# Varying an antibody Fv against Streptococcus cingulin

The target was a Streptococcus protein annotated as cingulin, possibly a single domain of it. Its site was a helical surface mixing charged, polar and hydrophobic side chains.

Target sequence: MEENKLLSDEKNLTEQVIEIQKRLKENKTSLEEIQQLSKEGQGFFQETLALLQGSSEGHIFQGFYDELVSLDKKLKGDIEREYDELQSEYRFVSSRVDEMASQKRRLEEEKNGR

Starting Fv: VH: QITLKESGPTLVKPTQTLTLTCTFSGFSLSTGYYAISWIRQPPGKALEWLASIDNRDIKLYNPSLKSRLTVTKDTSKNQVVLTMTNMDPVDTATYYCARWYRGYLDYWGQGTLVTVSS VL: DIQMTQSPSSLSTSVGDRVTITCRASQDISIDLAWYQQKPGKAPKLLIYDLTSLQSGVASRFSGSGSGTDFTFTISSLQPEDVATYFCQQGLTPPLTFGQGTKLEIK

Here is the predicted structure of the unmutated complex.
């Protein structure tokens, strides 16, 4: 009864470890892609602002540029926080898998040593 | 101004227990997603990770040394303590504590050389 | 556990030369690679994280590239202060594992 639950729990946690690793990789790839798009977008707005310097259109575009920078910071921050949460959960689940493996080994030794 | 510093004995006899303390400042383990890792380096040899403890008190150990290691923390004092039992001359190394963040060690203590000999 | 294999083990070259050090992971670690510099008698110093990102205060002559399992660290123009041992480290999963190191010397 407890041995079967332990094996089932270990399998479930091991599957969680694999899934978290996959999500960590996807998160890093997403961050790289967003950083590149942000660089290209901000570069475009900076060039446009230089052409509009001193005009009324320049003031309006400055507002849009400021919003773009703010949104880029927020988006990058959100992705980085997600990574941090995934890493924290990865450590937790990995520690549980190691404890379950140790318990399983101990139970087998007790059965065989009798 | 993130700093870490290792303290403890520099000479230990075989079979004795080593206790090292990492005192850090400029960040806290009560917030964020930081961990403190212990790493050692035998003279002229590669770095070897020993143990880590994170903000959630999750402890991770090098599997080859797990039976000899204990890591604990006191977040109110910004301290992490490593205990390593049954020291042997092969354990002679410089011991470092370092901050682990997002998979890498961004700040290191200066290290303390621990010599194990009769 | 993820094994990190680094080459060469030592390298001797001239000031101004381009330096290349390689690191191989035993499994796909995506971009979760860091490079450290360790000068004699000193602690390691983080140079590069997340494969290509320079740590604050690190000179732009240092760079990283690669992906998956094969990674390269480059010094574009060697300076006298770059005499050190360099290590890679995988950042994907514990146990934390390091390359064996590359000792860089000037002829």
């Amino acid at each position: 009864m407890e041995e079967n639950k332990l094996l089932s729990d270990e399998k479930n946690l091991t599957e969680q470890v694999i899934e978290i690793q996959k999500r960590l990789k996807e998160n890093k790839t997403s961050l790289e892609e967003i950083q590149q798009l942000s660089k290209e977008g901000q570069g475009f707005f900076q060039e446009t602002l230089a052409l509009l310097q001193g005009s009324s259109e320049g003031h309006i575009f400055q507002g849009f540029y400021d919003e773009l920078v703010s949104l880029d910071k927020k988006l990058k921050g959100d992705i980085e926080r997600e990574y941090d949460e995934l890493q924290s959960e990865y450590r937790f689940v990995s520690s549980r898998v190691d404890e379950m493996a140790s318990q399983k080994r101990r139970l087998e030794e007790e059965k065989n040593g009798r | 101004q993130i700093t870490l510093k290792e303290s403890g004995p520099t000479l230990v006899k075989p079979t004795q227990t080593l206790t090292l303390t990492c005192t850090f400042s400029g960040f806290s383990l009560s917030t964020g997603y930081y961990a403190i890792s212990w790493i050692r380096q035998p003279p002229g040899k590669a770095l070897e990770w020993l143990a880590s403890i994170d903000n959630r008190d999750i402890k991770l150990y090098n599997p080859s040394l797990k039976s000899r290691l204990t890591v604990t923390k006191d977040t109110s004092k910004n301290q992490v303590v490593l205990t390593m039992t049954n020291m042997d001359p092969v354990d002679t190394a410089t011991y470092y504590c370092a901050r682990w963040y997002r998979g890498y060690l961004d700040y290191w203590g200066q290290g303390t050389l621990v010599t194990v000999s009769s | 556990d993820i094994q990190m294999t680094q080459s060469p083990s030592s390298l001797s070259t001239s000031v101004g030369d381009r330096v290349t050090i390689t690191c191989r992971a035993s499994q796909d670690i995506s971009i979760d690679l860091a490079w450290y510099q360790q000068k004699p008698g000193k602690a390691p110093k983080l140079l590069i994280y997340d494969l290509t990102s320079l740590q604050s205060g690190v000179a732009s002559r240092f760079s990283g590239s690669g992906s998956g399992t094969d990674f390269t660290f480059t010094i574009s123009s060697l300076q006298p202060e770059d005499v050190a041992t360099y290590f890679c480290q995988q950042g994907l999963t514990p146990p934390l594992t390091f390359g064996q190191g590359t000792k860089l010397e000037i002829k």

All structures and outcomes came from a prediction model rather than measurement, so real binding may differ. Each step altered the template, the best design so far. Binder residues are marked heavy or light and numbered sequentially along each chain; unmarked residues are the target's.

## Step 1: heavy L60P, light I31Y

This pair was far inferior by the score. Heavy Leu60 in CDR-H2 had rested against Arg91 and Ser95, and light Ile31 in CDR-L1 against Lys28 and Glu32. Proline and the bulkier tyrosine may have spoiled that fit, but no reliable pose emerged.

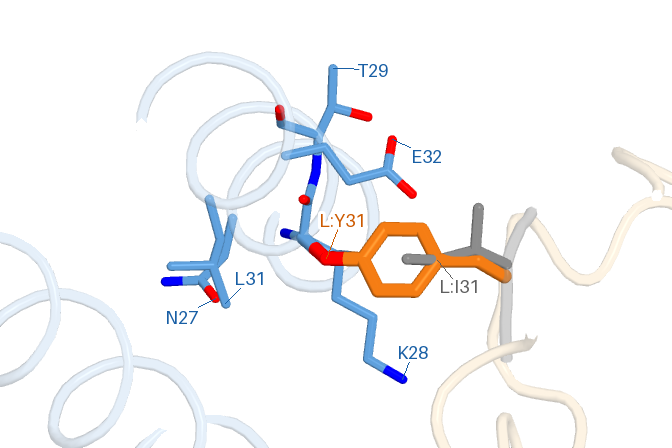
Light I31Y, with the old side chain gray, the new one orange, and target residues including Lys28 and Glu32 blue. Only one of the repeated predictions is pictured each time, with dashes for its possible hydrogen bonds; the text goes by what most predictions agree on, which may be fewer bonds.

## Step 2: heavy Y33R/D54W

The result was a much poorer predicted binder. Heavy Tyr33 in CDR-H1 had touched Asp84, Glu85 and Ser88, while heavy Asp54 formed a salt bridge with Arg91. Tryptophan could not supply that charge, a possible cause, although the variant's placement was uncertain.

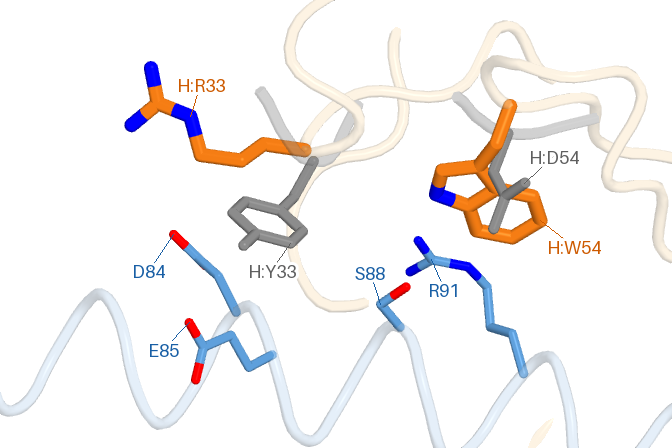
Heavy Y33R/D54W, overlaid on the earlier pose, near Asp84 and Arg91.

## Step 3: heavy Y33D/L60Q, light L92S

These swaps were computed to be strongly unfavorable. No dependable complex was obtained, but aspartate at heavy 33 may have repelled Asp84 and Glu85. Polar side chains also replaced heavy Leu60, beside Arg91, and light Leu92, which had grazed Gln87.

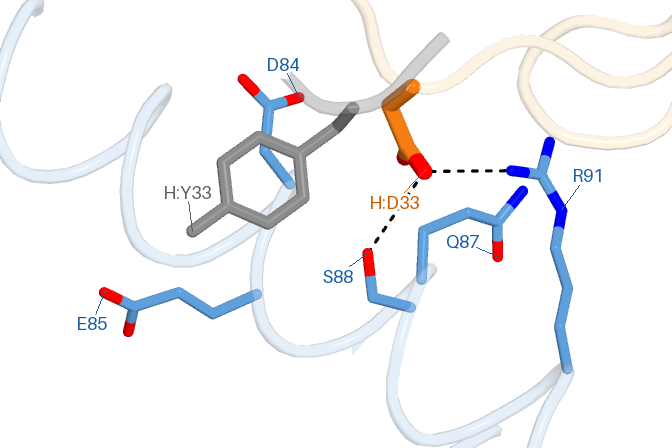
Heavy Y33D near Asp84, Glu85 and Ser88.

## Step 4: heavy R56D, light I31N/L51A

This set was expected to reduce affinity. Heavy Arg56 in CDR-H2 had hydrogen-bonded to Ser88, perhaps beyond aspartate's reach, and asparagine offered Lys28 less nonpolar surface. Light Leu51 had made no lasting contact. The new geometry remained uncertain.

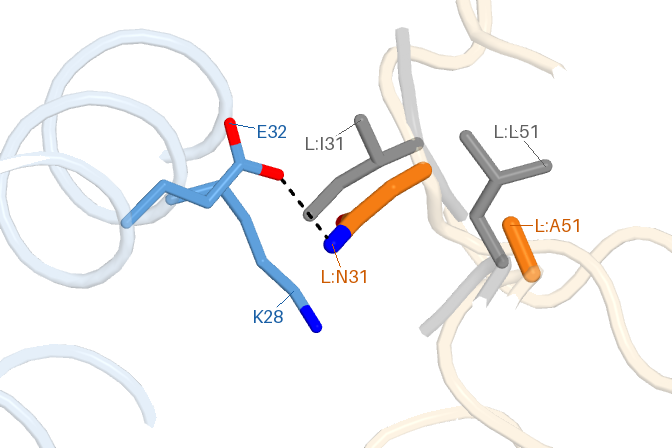
Light I31N/L51A with Lys28 and Glu32.

## Step 5: heavy N55G/R102K, light D32S

Far superior by the score, this variant replaced the starting design as the template. In CDR-H3, heavy Lys102 kept the Asp84 salt bridge and Tyr83 packing, lost Glu80, and added a backbone hydrogen bond to Tyr83. Light Ser32 gave up aspartate's bonds to Lys28 and Tyr83, heavy Gly55 lost a marginal Arg91 contact, and heavy Trp100 now reached Gln87.

These contacts did not readily explain so large a gain. Glycine may have relaxed CDR-H2, but no swap was tested alone.

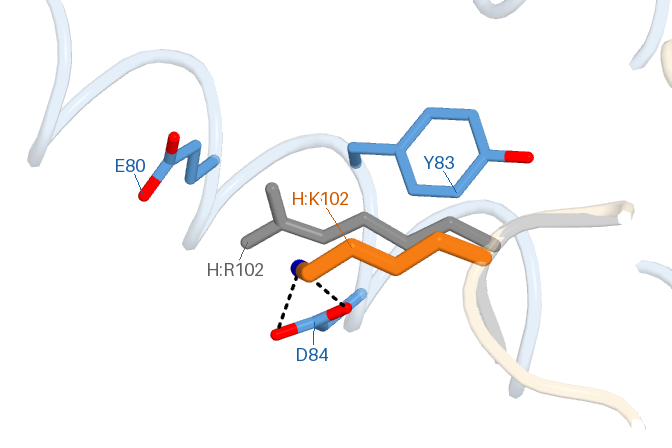
Heavy R102K near Glu80, Tyr83 and Asp84.

## Step 6: heavy R56G/L60I, light D28Q

Predicted affinity fell sharply. Glycine removed the side chain that had met Ser88, and isoleucine's branching may have fitted poorly against Arg91, Ser94 and Ser95. Light Asp28 had only brushed Lys25. Without a trustworthy pose, the cause stayed open.

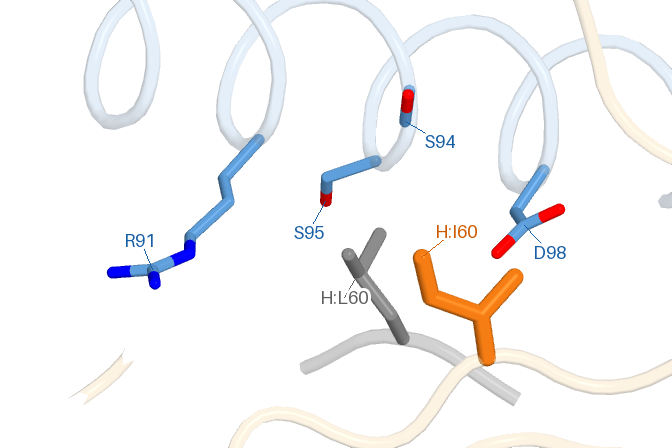
Heavy L60I near Arg91, Ser94 and Ser95.

## Step 7: heavy I58T/K102R, light I31Y

The combination was computed to be highly unfavorable. Heavy Ile58 in CDR-H2 had touched Arg91 and Phe92, whereas the smaller, polar threonine met only Arg91. Heavy Arg102 lay against Tyr83 without bridging to Asp84, and light Tyr31 kept Lys28 but lost Glu32. Thinner contact at every altered position plausibly explained the decline.

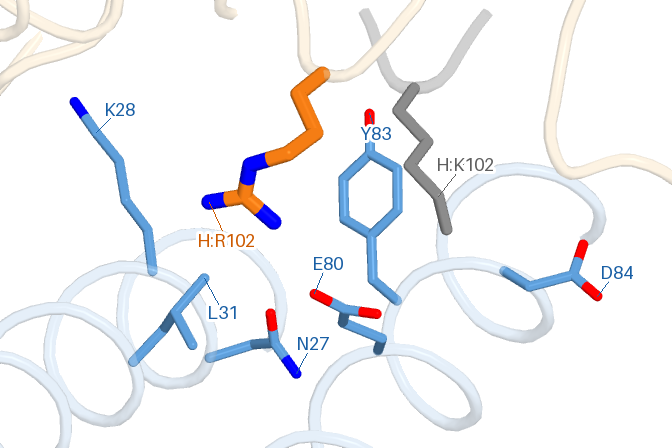
Heavy K102R near Glu80, Tyr83 and Asp84.

## Step 8: heavy I58E, light T93N

This variant was a far poorer predicted binder. It could not be placed reliably, but glutamate probably suited the Phe92 ring less than isoleucine had. Asparagine may also have disturbed CDR-L3, where light Thr93 had hydrogen-bonded to Gln21 and touched Tyr90.

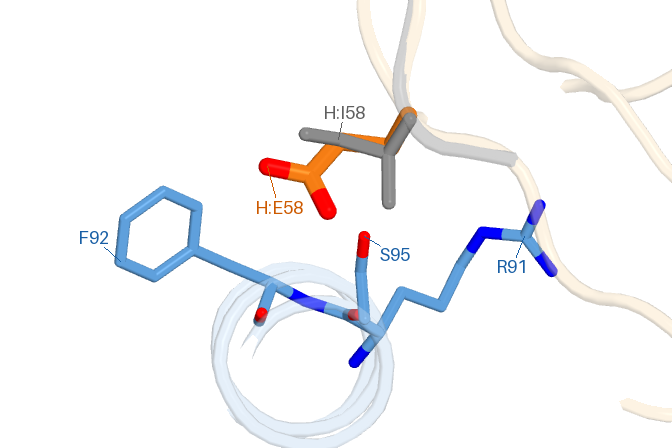
Heavy I58E, overlaid on the earlier pose, near Arg91 and Phe92.

## Step 9: heavy Y33H/I53D/K102D

By the score, this design was inferior. The pose shifted, and heavy Asp102 paired with Lys25 and Lys28 instead of Asp84, consistent with its reversed charge. Heavy His33 hydrogen-bonded to Asp84 and Gln87, while heavy Asp53 made no stable contact. New bonds thus did not guarantee improvement.

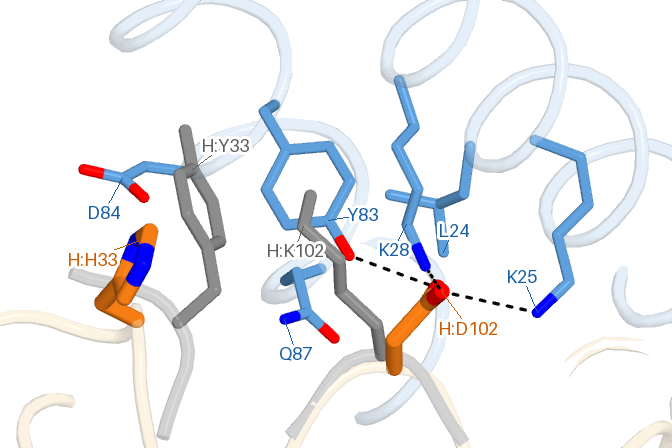
Heavy Y33H/K102D near Lys25, Lys28 and Asp84, with the old binder overlaid on the new pose.

## Step 10: heavy R56Q/K102D

The swaps were expected to reduce affinity greatly. The Fv adopted a different pose, with heavy Gln56 detached from Ser88 and heavy Asp102 merely grazing Gln21 and Lys25. Repulsion from Glu80 and Asp84 may have displaced CDR-H3.

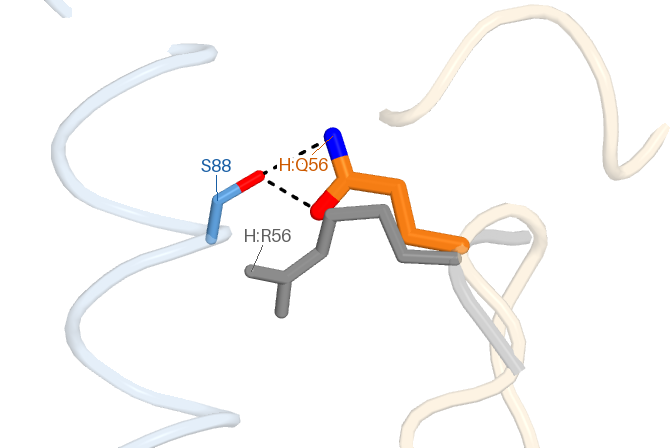
Heavy R56Q and Ser88, with the old binder overlaid on the new pose.

## Step 11: heavy K59Y, light T93S

This pair proved far inferior by the score. Heavy Lys59 had scarcely reached Ser95, and serine removed only a methyl group from light Thr93, beside Gln21 and Tyr90. No credible pose emerged, and the old contacts did not explain so large a loss.

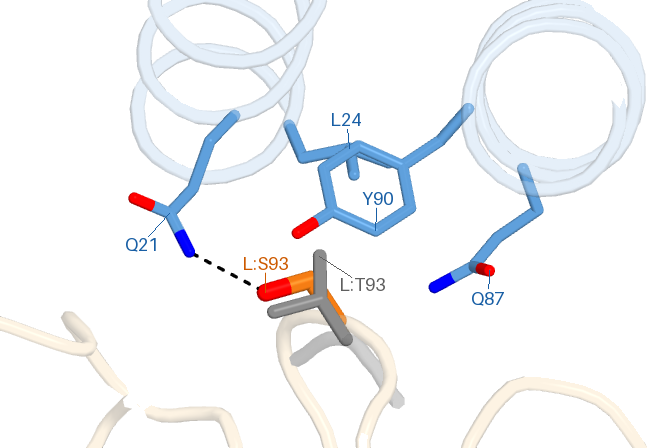
Light T93S near Gln21 and Tyr90.

## Step 12: heavy K102I, light I31V/G91Y

The computed effect was strongly unfavorable. In a different pose, heavy Ile102 lay against Gln21, Leu24 and Lys25, and light Val31 lost Lys28 and Glu32. Light 91, formerly near Tyr83 and Gln87, made a backbone hydrogen bond to Gln21. Lost charge pairing with Asp84 or crowding by tyrosine could have driven the move.

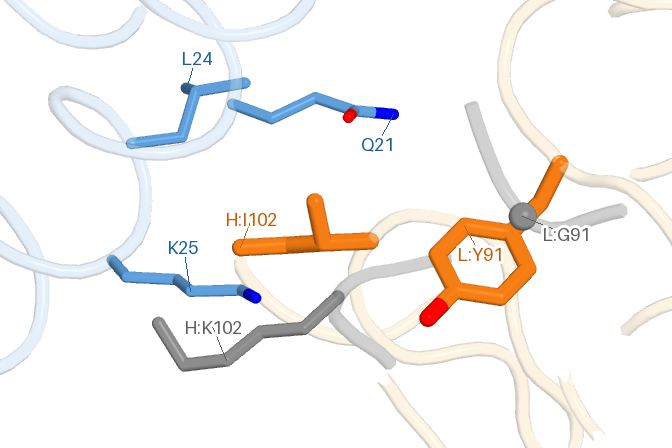
Heavy K102I and light G91Y near Gln21, Leu24 and Lys25, with the old binder overlaid on the new pose.

## Step 13: heavy S52E/L60P

A poorer predicted binder resulted. In CDR-H2, heavy Glu52 replaced serine's hydrogen bond to Arg91 with a salt bridge, but heavy Asp54 lost its own bridge there. Heavy Pro60 kept Arg91 while losing Ser94 and Ser95, suggesting that proline lacked leucine's reach.

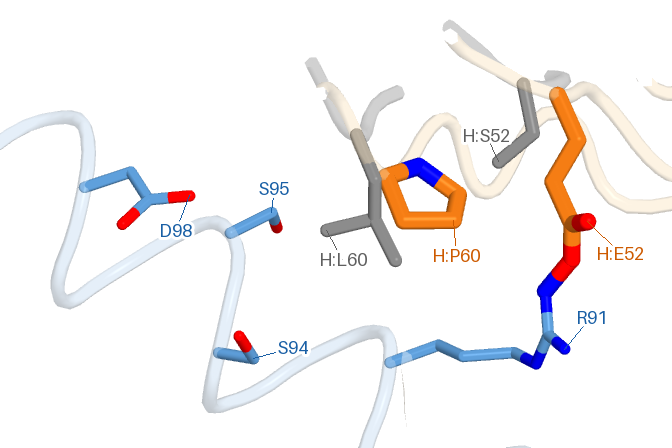
Heavy S52E/L60P near Arg91, Ser94 and Ser95.

## Step 14: heavy S52E/K102R

These swaps were expected to enhance affinity, and both entered the template. Heavy Glu52 joined heavy Asp54 in bridging to Arg91. Heavy Arg102, with its broad guanidinium group, paired with Glu80 as well as Asp84, and the backbone of heavy Gly103 bonded to Tyr83.

Better charge matching probably helped, although neither swap was isolated. Each had appeared in an inferior variant (steps 7 and 13), so the accompanying swaps mattered.

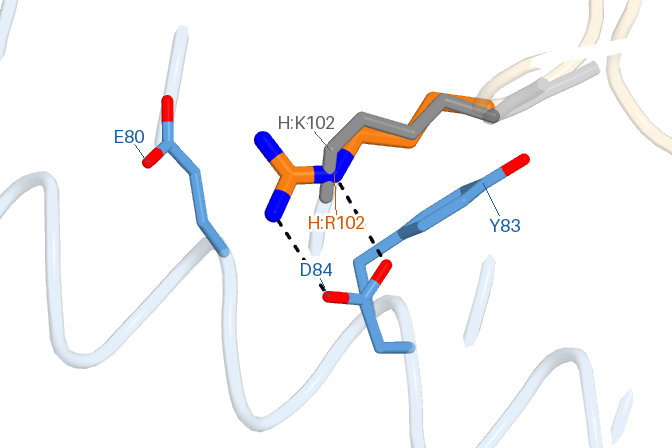
Heavy K102R beside Glu80, Tyr83 and Asp84.

## Step 15: heavy R102N, light P94I

The variant was far inferior by the score. Short, neutral asparagine could not reproduce the salt bridges to Glu80 and Asp84, and isoleucine replaced the rigid light Pro94 that had rested on Tyr90. Either might have mattered; the pose was unresolved.

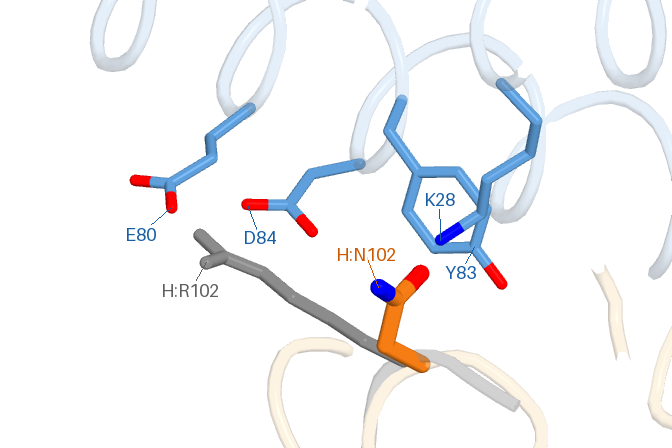
Heavy R102N, overlaid on the earlier pose, near Glu80, Tyr83 and Asp84.

## Step 16: heavy Y33K/R56L/I58Q

This set was computed to be unfavorable. Heavy Lys33 lost Asp84 despite their opposite charges, and heavy Leu56, lacking side-chain hydrogen-bond donors, only skimmed Ser88. Heavy Gln58 retained Arg91 and Phe92, but nearby heavy Leu60 slipped off Ser94 and Ser95.

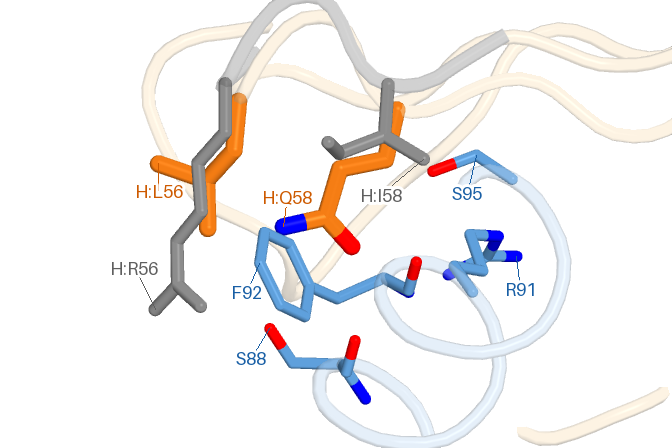
Heavy R56L/I58Q near Ser88, Arg91 and Phe92.

## Step 17: heavy R56F, light I31V

A large reduction in affinity was predicted. Phenylalanine could not replace arginine's hydrogen bond to Ser88, and valine offered less surface to Lys28 and Glu32. Both explanations were tentative because the complex was poorly defined.

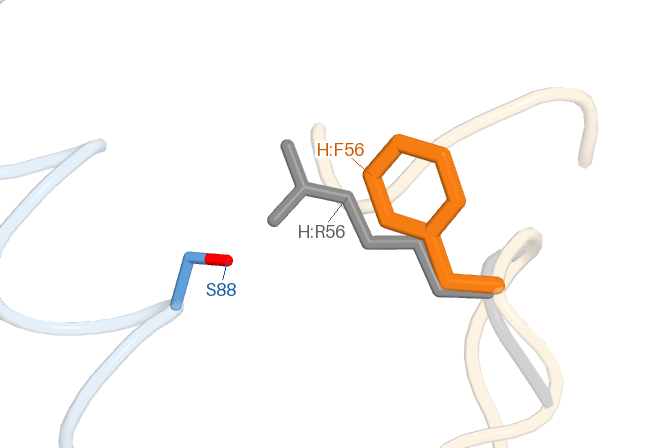
Heavy R56F, overlaid on the earlier pose, near Ser88.

## Step 18: heavy Y33F/I53L/L60Q

The design was a poorer predicted binder. Heavy Phe33 preserved packing against Asp84, and heavy Leu53 lost only a faint Arg91 contact. Polar heavy Gln60 barely engaged the surface leucine had covered, and heavy Ile58 lost Phe92. These losses apparently outweighed a new salt bridge from heavy Lys66 to Asp98.

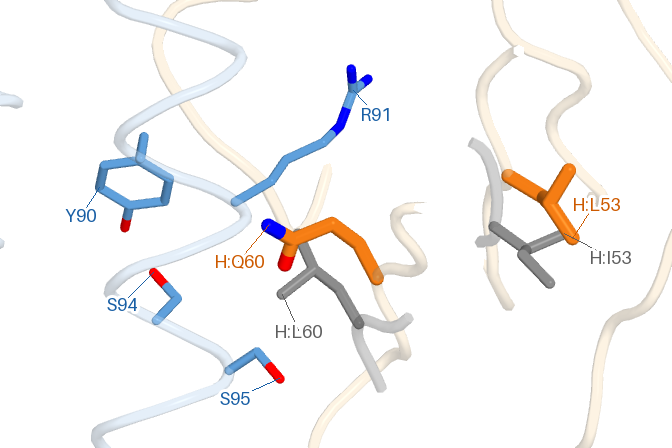
Heavy I53L/L60Q with Tyr90, Arg91, Ser94 and Ser95.

## The resulting design

The best design came from step 14 and carried heavy S52E/N55G and light D32S, with heavy 102 restored to arginine. It was far superior to the start by the score, and its interface was predicted with moderate confidence.

Final Fv: VH: QITLKESGPTLVKPTQTLTLTCTFSGFSLSTGYYAISWIRQPPGKALEWLAEIDGRDIKLYNPSLKSRLTVTKDTSKNQVVLTMTNMDPVDTATYYCARWYRGYLDYWGQGTLVTVSS VL: DIQMTQSPSSLSTSVGDRVTITCRASQDISISLAWYQQKPGKAPKLLIYDLTSLQSGVASRFSGSGSGTDFTFTISSLQPEDVATYFCQQGLTPPLTFGQGTKLEIK

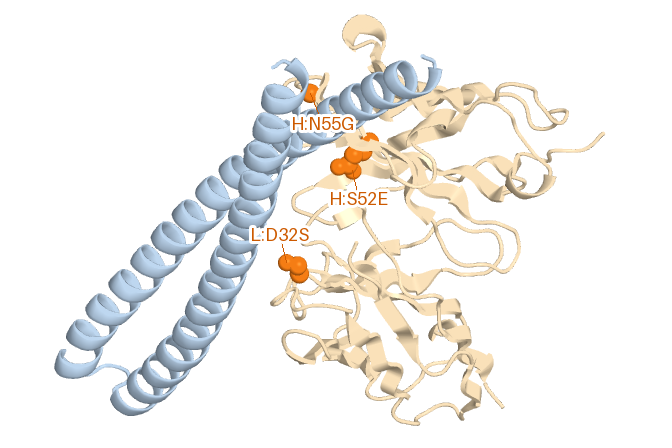
The final complex, with the target pale blue, the binder pale orange, and side chains differing from the start as orange spheres.

## What the target asked of a binder

The predictions favored matched charges: acidic heavy 52 and 54 around Arg91, and a long basic side chain at heavy 102 beside Glu80, Tyr83 and Asp84. They also favored aliphatic heavy Ile58 and Leu60 along the stretch from Arg91 to Ser95, an aromatic heavy 33 against Asp84, and hydrogen-bonding heavy Arg56 at Ser88. Heavy Trp100, never varied, covered Gln87.

The preferred design placed nonpolar light Ile31 against Lys28 and Glu32, light Leu92 against Leu24, and compact light Thr93 and Pro94 against Tyr90. Small residues occupied heavy 55 and light 32.

The predictions disfavored variants with acidic or neutral residues at heavy 102, charged ones at heavy 33, polar ones at heavy 58, or any tested replacement of heavy Arg56, heavy Leu60 or light Ile31. Because swaps always came in groups, each preference remained an inference.